The site on this bacterial ferredoxin family protein poses a mixed chemical problem: aromatic and aliphatic side chains lie beside acidic residues and exposed backbone. A binder has to cover the nonpolar surface without stranding the polar groups. The starting design is a helical minibinder of 63 residues.

Target sequence: MAAKAIPREKIPWYPTIDEEKCIGCGECFDFCGNGVFEWDDENNQPKVVKPFNCVVSCTACKNLCSQEAISFPNLQEIREIVKKYHQENREEISEEG

Starting binder: PPTAFEALLELFEQQPREAMGRMRQMARENPENIQKLIDEGEDMKDANAIISNFIKFLRKLLR

Backbone model:
Amino acid sequence: MAAKAIPREKIPWYPTIDEEKCIGCGECFDFCGNGVFEWDDENNQPKVVKPFNCVVSCTACKNLCSQEAISFPNLQEIREIVKKYHQENREEISEEG
Amino acid sequence: PPTAFEALLELFEQQPREAMGRMRQMARENPENIQKLIDEGEDMKDANAIISNFIKFLRKLLR
Repeated sequence: MAAKAIPREKIPWYPTIDEEKCIGCGECFDFCGNGVFEWDDENNQPKVVKPFNCVVSCTACKNLCSQEAISFPNLQEIREIVKKYHQENREEISEEG
Repeated sequence: PPTAFEALLELFEQQPREAMGRMRQMARENPENIQKLIDEGEDMKDANAIISNFIKFLRKLLR
């Protein structure tokens, strides 16, 4: 079996913070255990520093945000990106069998 | 039937801020219940990275 796993960096799933809406409550930073956020002491707000540590399809930080300051891309668009990647790599698999 | 961990995960999905408050209160009042939740989560056969992140938060509450 020679199917290639899509590199995480080709999947644009990560939170985007609207700094104008964010009130600095810290819930997203406090919850996320994947190191996606760091705390910006100058602005007293979270900052996305490692977007590709985010788990694809996870929206926990968005759901915790009372100010609706956090957004994610449409999950269907992500599924299409992954599907296209596997289709483009299927030719390598077919040449092997 | 759902475990206590599964019920808490469902509450988190539906009412995440309420679930956070309950977990923080539990950690203050009876941290052994947090450890029981962690044990139940680690025993799930269908655990994924979202569940792993939830377990990481529970462990953070015990520190």

All structures and outcomes described here are predictions from a structural model, plausible but untested by experiment. Each variant is compared with the parent sequence, the best design up to that point.

## Variant 1: F12A, K56M

F12A with K56M is predicted to bind far more weakly. In the parent sequence, Phe12 on helix 1 rests against target Phe31, Ala60 and Leu64, while Lys56 on helix 4 hydrogen-bonds to target Asn34. The variant has no reliable bound structure, but losing the ring, the amine or both could explain the result.

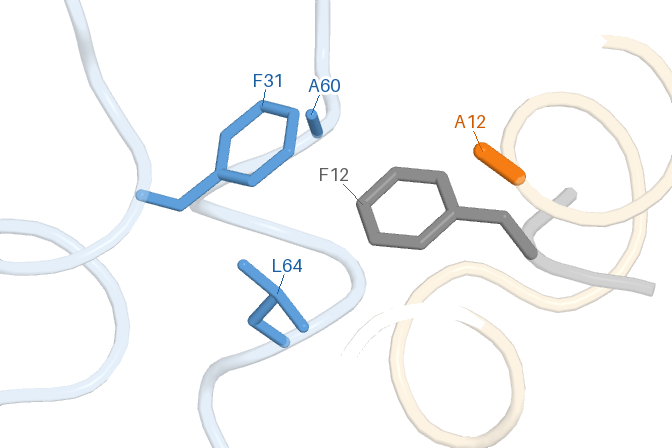
F12A is shown with target Phe31, Ala60 and Leu64, with the old side chain gray, the new one orange and target residues blue. Here and below, any dashes link polar atoms that lie close in one sampled model; the description keeps to bonds found in a majority of the models.

## Variant 2: I50F, K60M

These two helix 4 substitutions are predicted to weaken binding. Binder Ile50 only grazes target Cys58, whereas phenylalanine packs against both Cys58 and Phe31. Methionine at binder position 60, however, gives up lysine's hydrogen bond to the backbone of target Asp30. That loss may outweigh the added packing.

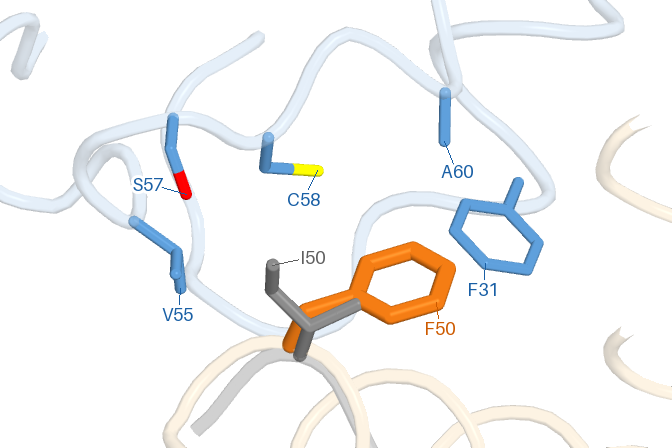
I50F is shown beside target Phe31, Cys58 and Ala60.

## Variant 3: R24K, A49I, F54R

Much weaker binding is predicted for R24K, A49I and F54R together, and the complex is poorly defined. In the parent sequence, Arg24 on helix 2 forms salt bridges with target Glu27 and Asp30, Ala49 brushes target Val55, and Phe54 meets target Phe31. Placing a charge against that target ring is one plausible cost.

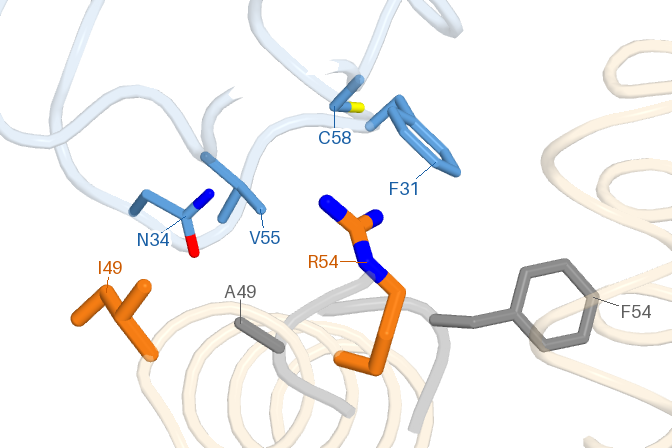
F54R and A49I are shown near target Phe31, Val55 and Cys58.

## Variant 4: R17H, K56H, F57M

This combination is predicted to weaken binding greatly. The parent sequence hydrogen-bonds through Arg17 to the backbone of target Leu64 and through Lys56 to target Asn34, and its Phe57 covers target Asp30 and Phe31. The histidines have less reach and methionine lacks a flat face, though the new contacts cannot be modelled dependably.

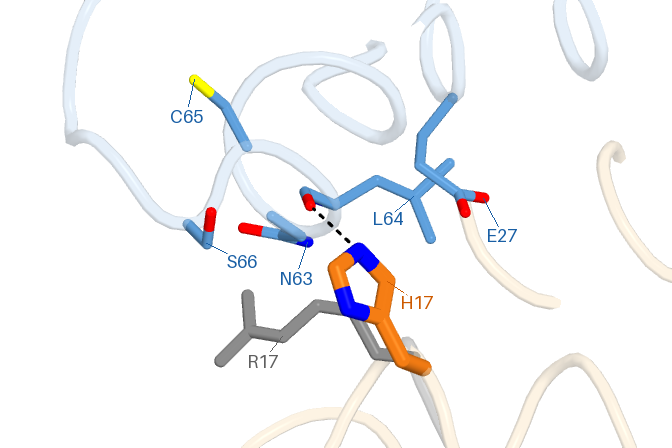
R17H is shown with target Leu64, Cys65 and Ser66.

## Variant 5: R24F, F54V, K60A

With R24F, F54V and K60A, the binder is predicted to bind more weakly. It loses positive side chains facing target Glu27 and Asp30, along with a ring against target Phe31. Its placement is uncertain, and the contacts do not explain why so much change costs less than variant 3.

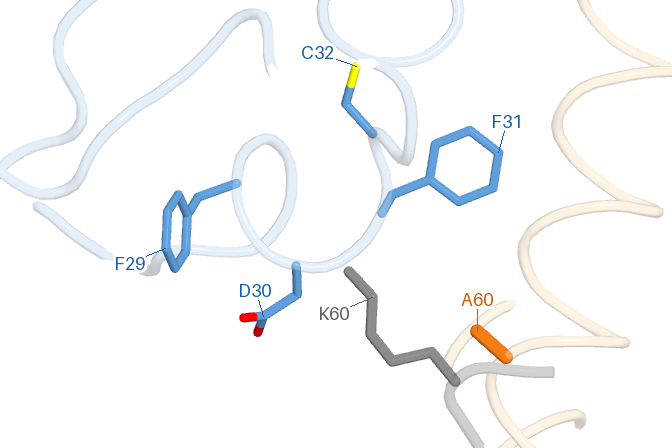
K60A is shown beside target Asp30 and Phe31.

## Variant 6: P16S, R24K

The helix 2 pair P16S and R24K is predicted to weaken binding sharply, leaving no clear binding mode. Binder Pro16 normally sits against target Asn63 and Leu64, and serine offers less nonpolar surface. Lysine keeps the charge of binder Arg24, but may span target Glu27 and Asp30 less well than a broad guanidinium group.

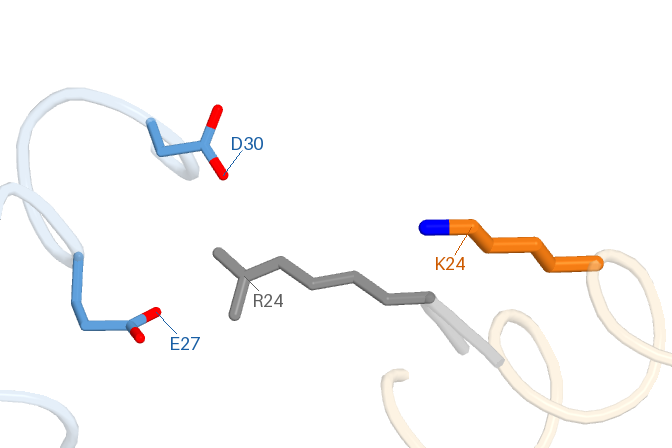
R24K is overlaid on the parent pose near target Glu27 and Asp30.

## Variant 7: R24N, I50V, N53W

This variant is predicted to bind much more weakly and cannot be placed with confidence. R24N removes the charge facing the target's acids, and I50V shortens a side chain near target Cys58. Binder Asn53 fits against target Phe31 while hydrogen-bonding to the Gly33 backbone, an arrangement that bulky tryptophan probably cannot reproduce.

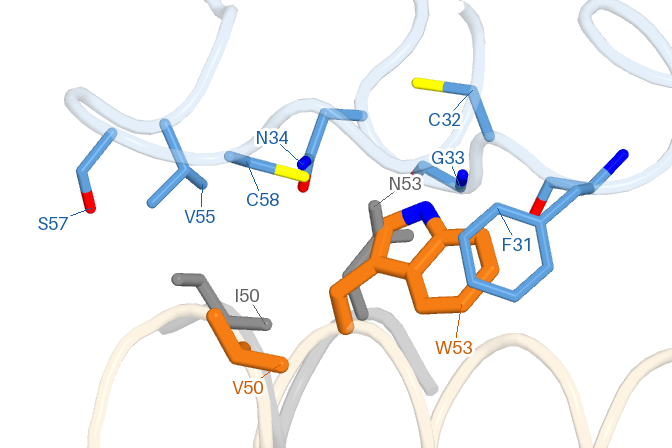
N53W and I50V are overlaid on the parent pose with target Phe31, Gly33 and Cys58.

## Variant 8: F12G, M20F, F54A

Together, F12G, M20F and F54A are predicted to weaken binding severely. All the original side chains touch target Phe31, and binder Phe12 and Met20 also reach target Leu64. No trustworthy complex emerges, and the new ring apparently cannot compensate for those removed.

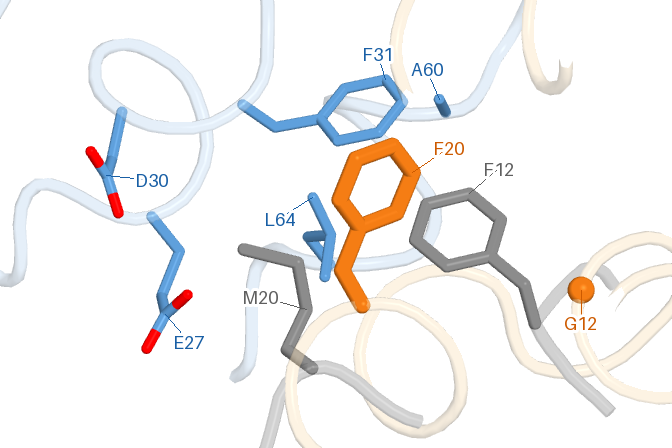
M20F and F12G are overlaid on the parent pose beside target Phe31, Ala60 and Leu64.

## Variant 9: M20T, F54M

M20T with F54M is predicted to bind more tightly. Binder Thr20 keeps contact with target Phe31 but loses Leu64, Met54 takes over the packing against target Phe31, and binder Ala49 gains contact with target Cys58. Flexible methionine may let helix 4 settle better, although neither substitution is tested alone. Both are carried forward.

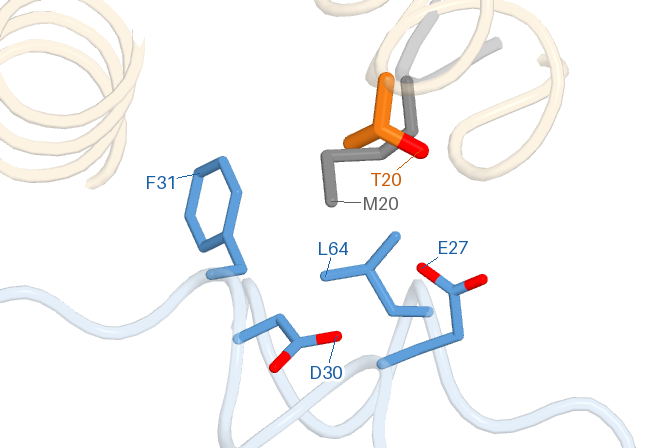
M20T is shown with target Phe31 and Leu64.

## Variant 10: E13M, T20M, D43R

Adding E13M and D43R while reverting position 20 is predicted to strengthen binding. Restored binder Met20 again reaches target Leu64 as well as Phe31. Binder Arg17 shifts its packing from target Glu27 to Leu64, and binder Ala49 from target Ser57 to Val55.

Better coverage of target Leu64 is a reasonable explanation. Binder positions 13 and 43 make no lasting target contact, but their substitutions raise the net charge, which could also help near an acidic site. This variant becomes the parent sequence.

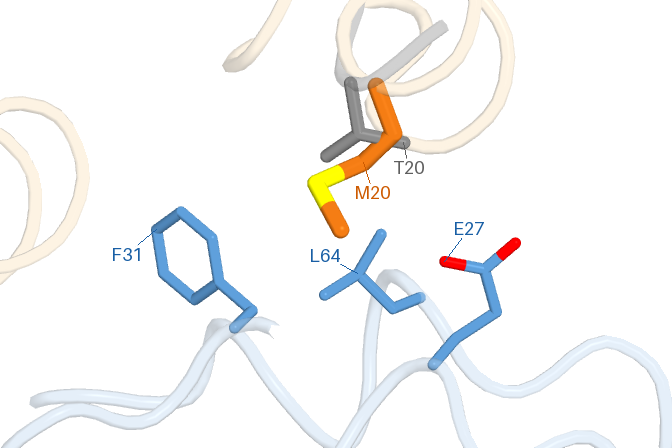
T20M is shown with target Glu27, Phe31 and Leu64.

## Variant 11: R17Y, N53W

Far weaker binding is predicted for R17Y with N53W, and the bound geometry is unresolved. Binder Arg17 and Asn53 hydrogen-bond to the target backbone at Leu64 and Gly33, respectively. Large aromatic replacements probably cannot put a donor in the same places.

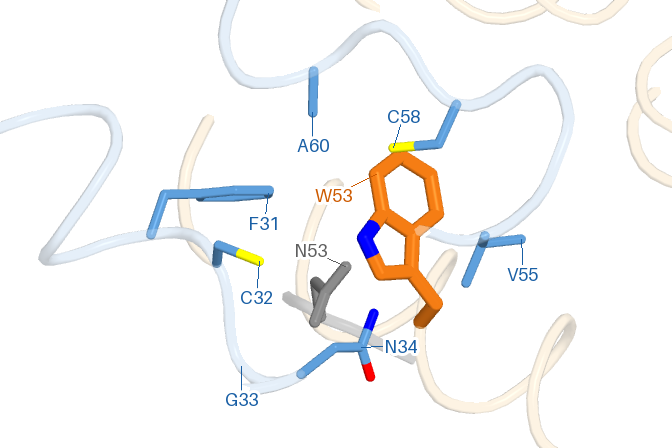
N53W is shown near target Phe31, Gly33 and Asn34.

## Variant 12: I50M, F57P, K60R

These substitutions are predicted to weaken binding greatly, with no dependable structure for the complex. In the parent sequence, Ile50 now touches target Ala60, and Lys60 still bonds to the backbone of target Asp30. Their replacements are fairly conservative, whereas proline removes the ring over target Asp30 and Phe31 and may distort helix 4.

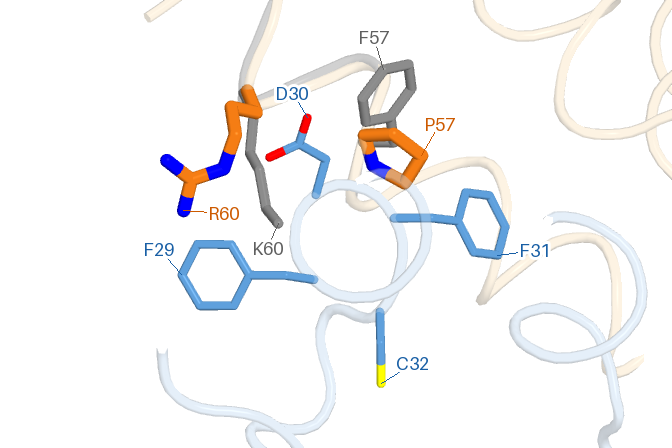
K60R and F57P are overlaid on the parent pose beside target Asp30 and Phe31.

## Variant 13: R17G, I50F, F57Y

The binder carrying R17G, I50F and F57Y is predicted to bind far more weakly. Its Phe50 retains contact with target Ala60, and its Tyr57 preserves the ring's packing while adding a hydrogen bond to target Asp30. Binder Gly17, however, loses hold of target Leu64 and Ser66 and may loosen helix 2, making it the most evident liability.

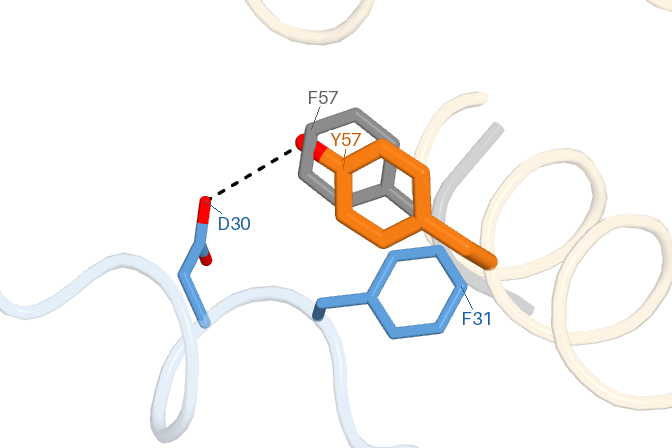
F57Y is shown with target Asp30 and Phe31.

## Variant 14: T3G, D46Y, I50P

Binding is predicted to be much weaker with T3G, D46Y and I50P, and the binder's position is uncertain. Its loop residues Thr3 and Asp46 have no persistent target contact in the parent sequence. Proline may disturb helix 4 where binder Ile50 meets target Ala60, though the loop changes could also affect folding.

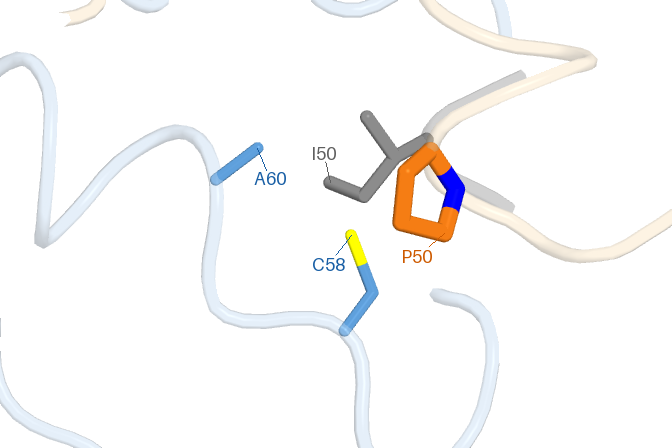
I50P is overlaid on the parent pose near target Cys58 and Ala60.

## Variant 15: F12W, R24S

Pairing F12W with R24S is predicted to weaken binding markedly, and yields no reliable complex. Tryptophan may be too large for the space binder Phe12 occupies against target Phe31, Ala60 and Leu64. Short, neutral serine cannot replace the salt bridges to target Glu27 and Asp30.

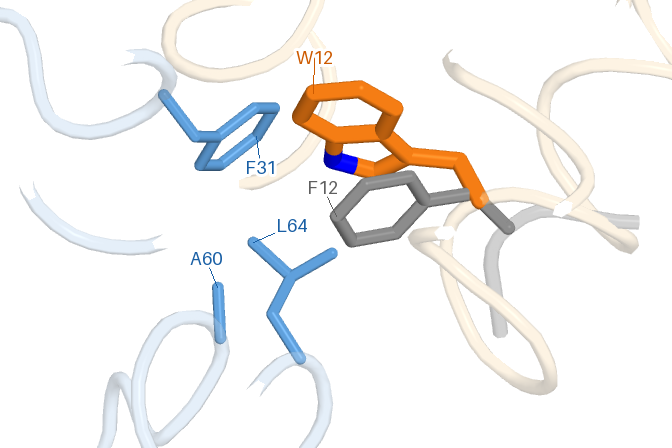
F12W is overlaid on the parent pose with target Phe31, Ala60 and Leu64.

## Variant 16: I50L, F57D, K60G

This helix 4 variant is predicted to bind far more weakly, and its contacts remain undefined. I50L reshapes the side chain facing target Ala60. F57D puts a negative charge where a ring lay against target Asp30, while K60G removes a nearby positive one, so repulsion is a likely contributor.

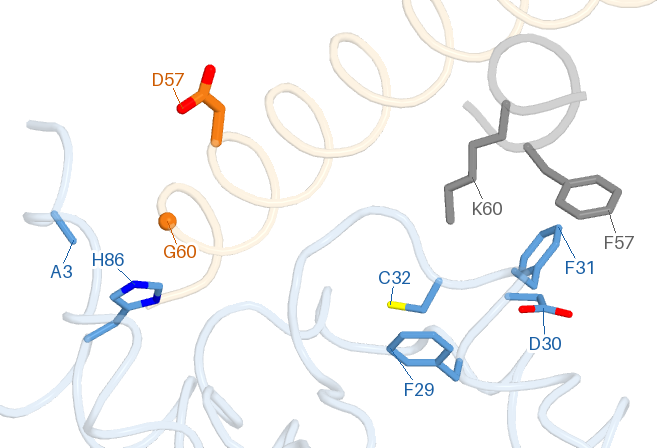
K60G and F57D are overlaid on the parent pose near target Asp30 and Phe31.

## Variant 17: M44F, A47P, K56H

M44F, A47P and K56H together are predicted to strengthen binding. Binder His56 stays against target Gly33 but lacks lysine's hydrogen bond to target Asn34. Elsewhere, binder Ile50 gains packing against target Phe31, and binder Lys60 gains a salt bridge with target Asp30.

Binder loop positions 44 and 47 have no consistent target contact before or after, so they may act by adjusting helix 4. K56H also appears in variant 4, predicted to bind far more weakly, and its own contribution is unknown. All three substitutions are retained.

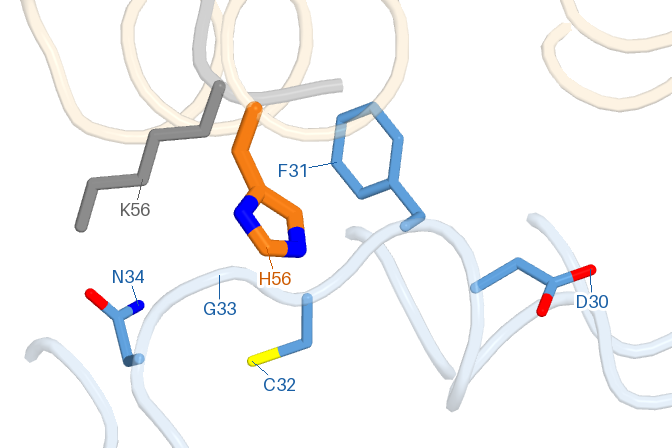
K56H is shown beside target Gly33 and Asn34.

## The resulting design

Variant 17 is the best overall and is predicted to bind far more tightly than the start, with a confidently modelled interface. It carries E13M, D43R, M44F, A47P, F54M and K56H.

Final binder: PPTAFEALLELFMQQPREAMGRMRQMARENPENIQKLIDEGERFKDPNAIISNMIHFLRKLLR

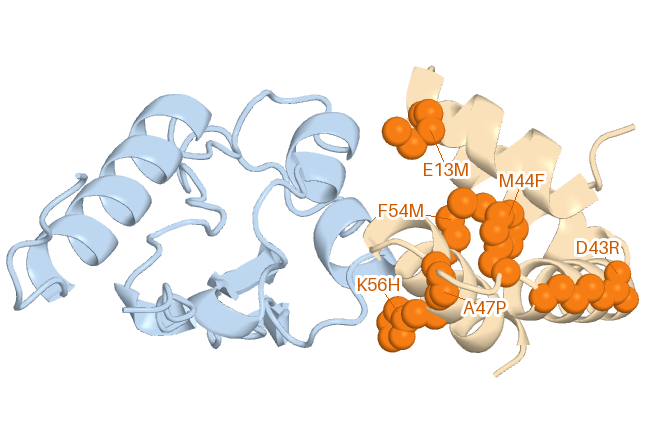
The final complex is shown with the target pale blue, the binder pale orange and side chains that differ from the start as orange spheres.

## What this target wants from a binder

The predictions favor a nonpolar cluster around target Phe31, formed by binder Phe12, Met20, Ile50, Met54 and Phe57. Binder Phe12 and Met20 extend it over target Leu64, joined by Pro16 and Arg17. Binder position 54 need not be aromatic.

Around this cluster, they favor long, positive side chains at binder positions 17, 24 and 60, with Arg24 pairing with target Glu27 and Asp30, and Lys60 with target Asp30. Compact, polar Asn53 on the binder suits the backbone of target Gly33, whereas the hydrogen bond to target Asn34 appears dispensable.

Because every variant combines substitutions, preferences at single positions remain inferences. With that limit, the predictions disfavor stripping or charging the nonpolar cluster, replacing binder Arg17 or Arg24, and placing tryptophan at binder position 12 or 53. Proline is accommodated at loop position 47, but appears best avoided at positions 50 and 57 in helix 4.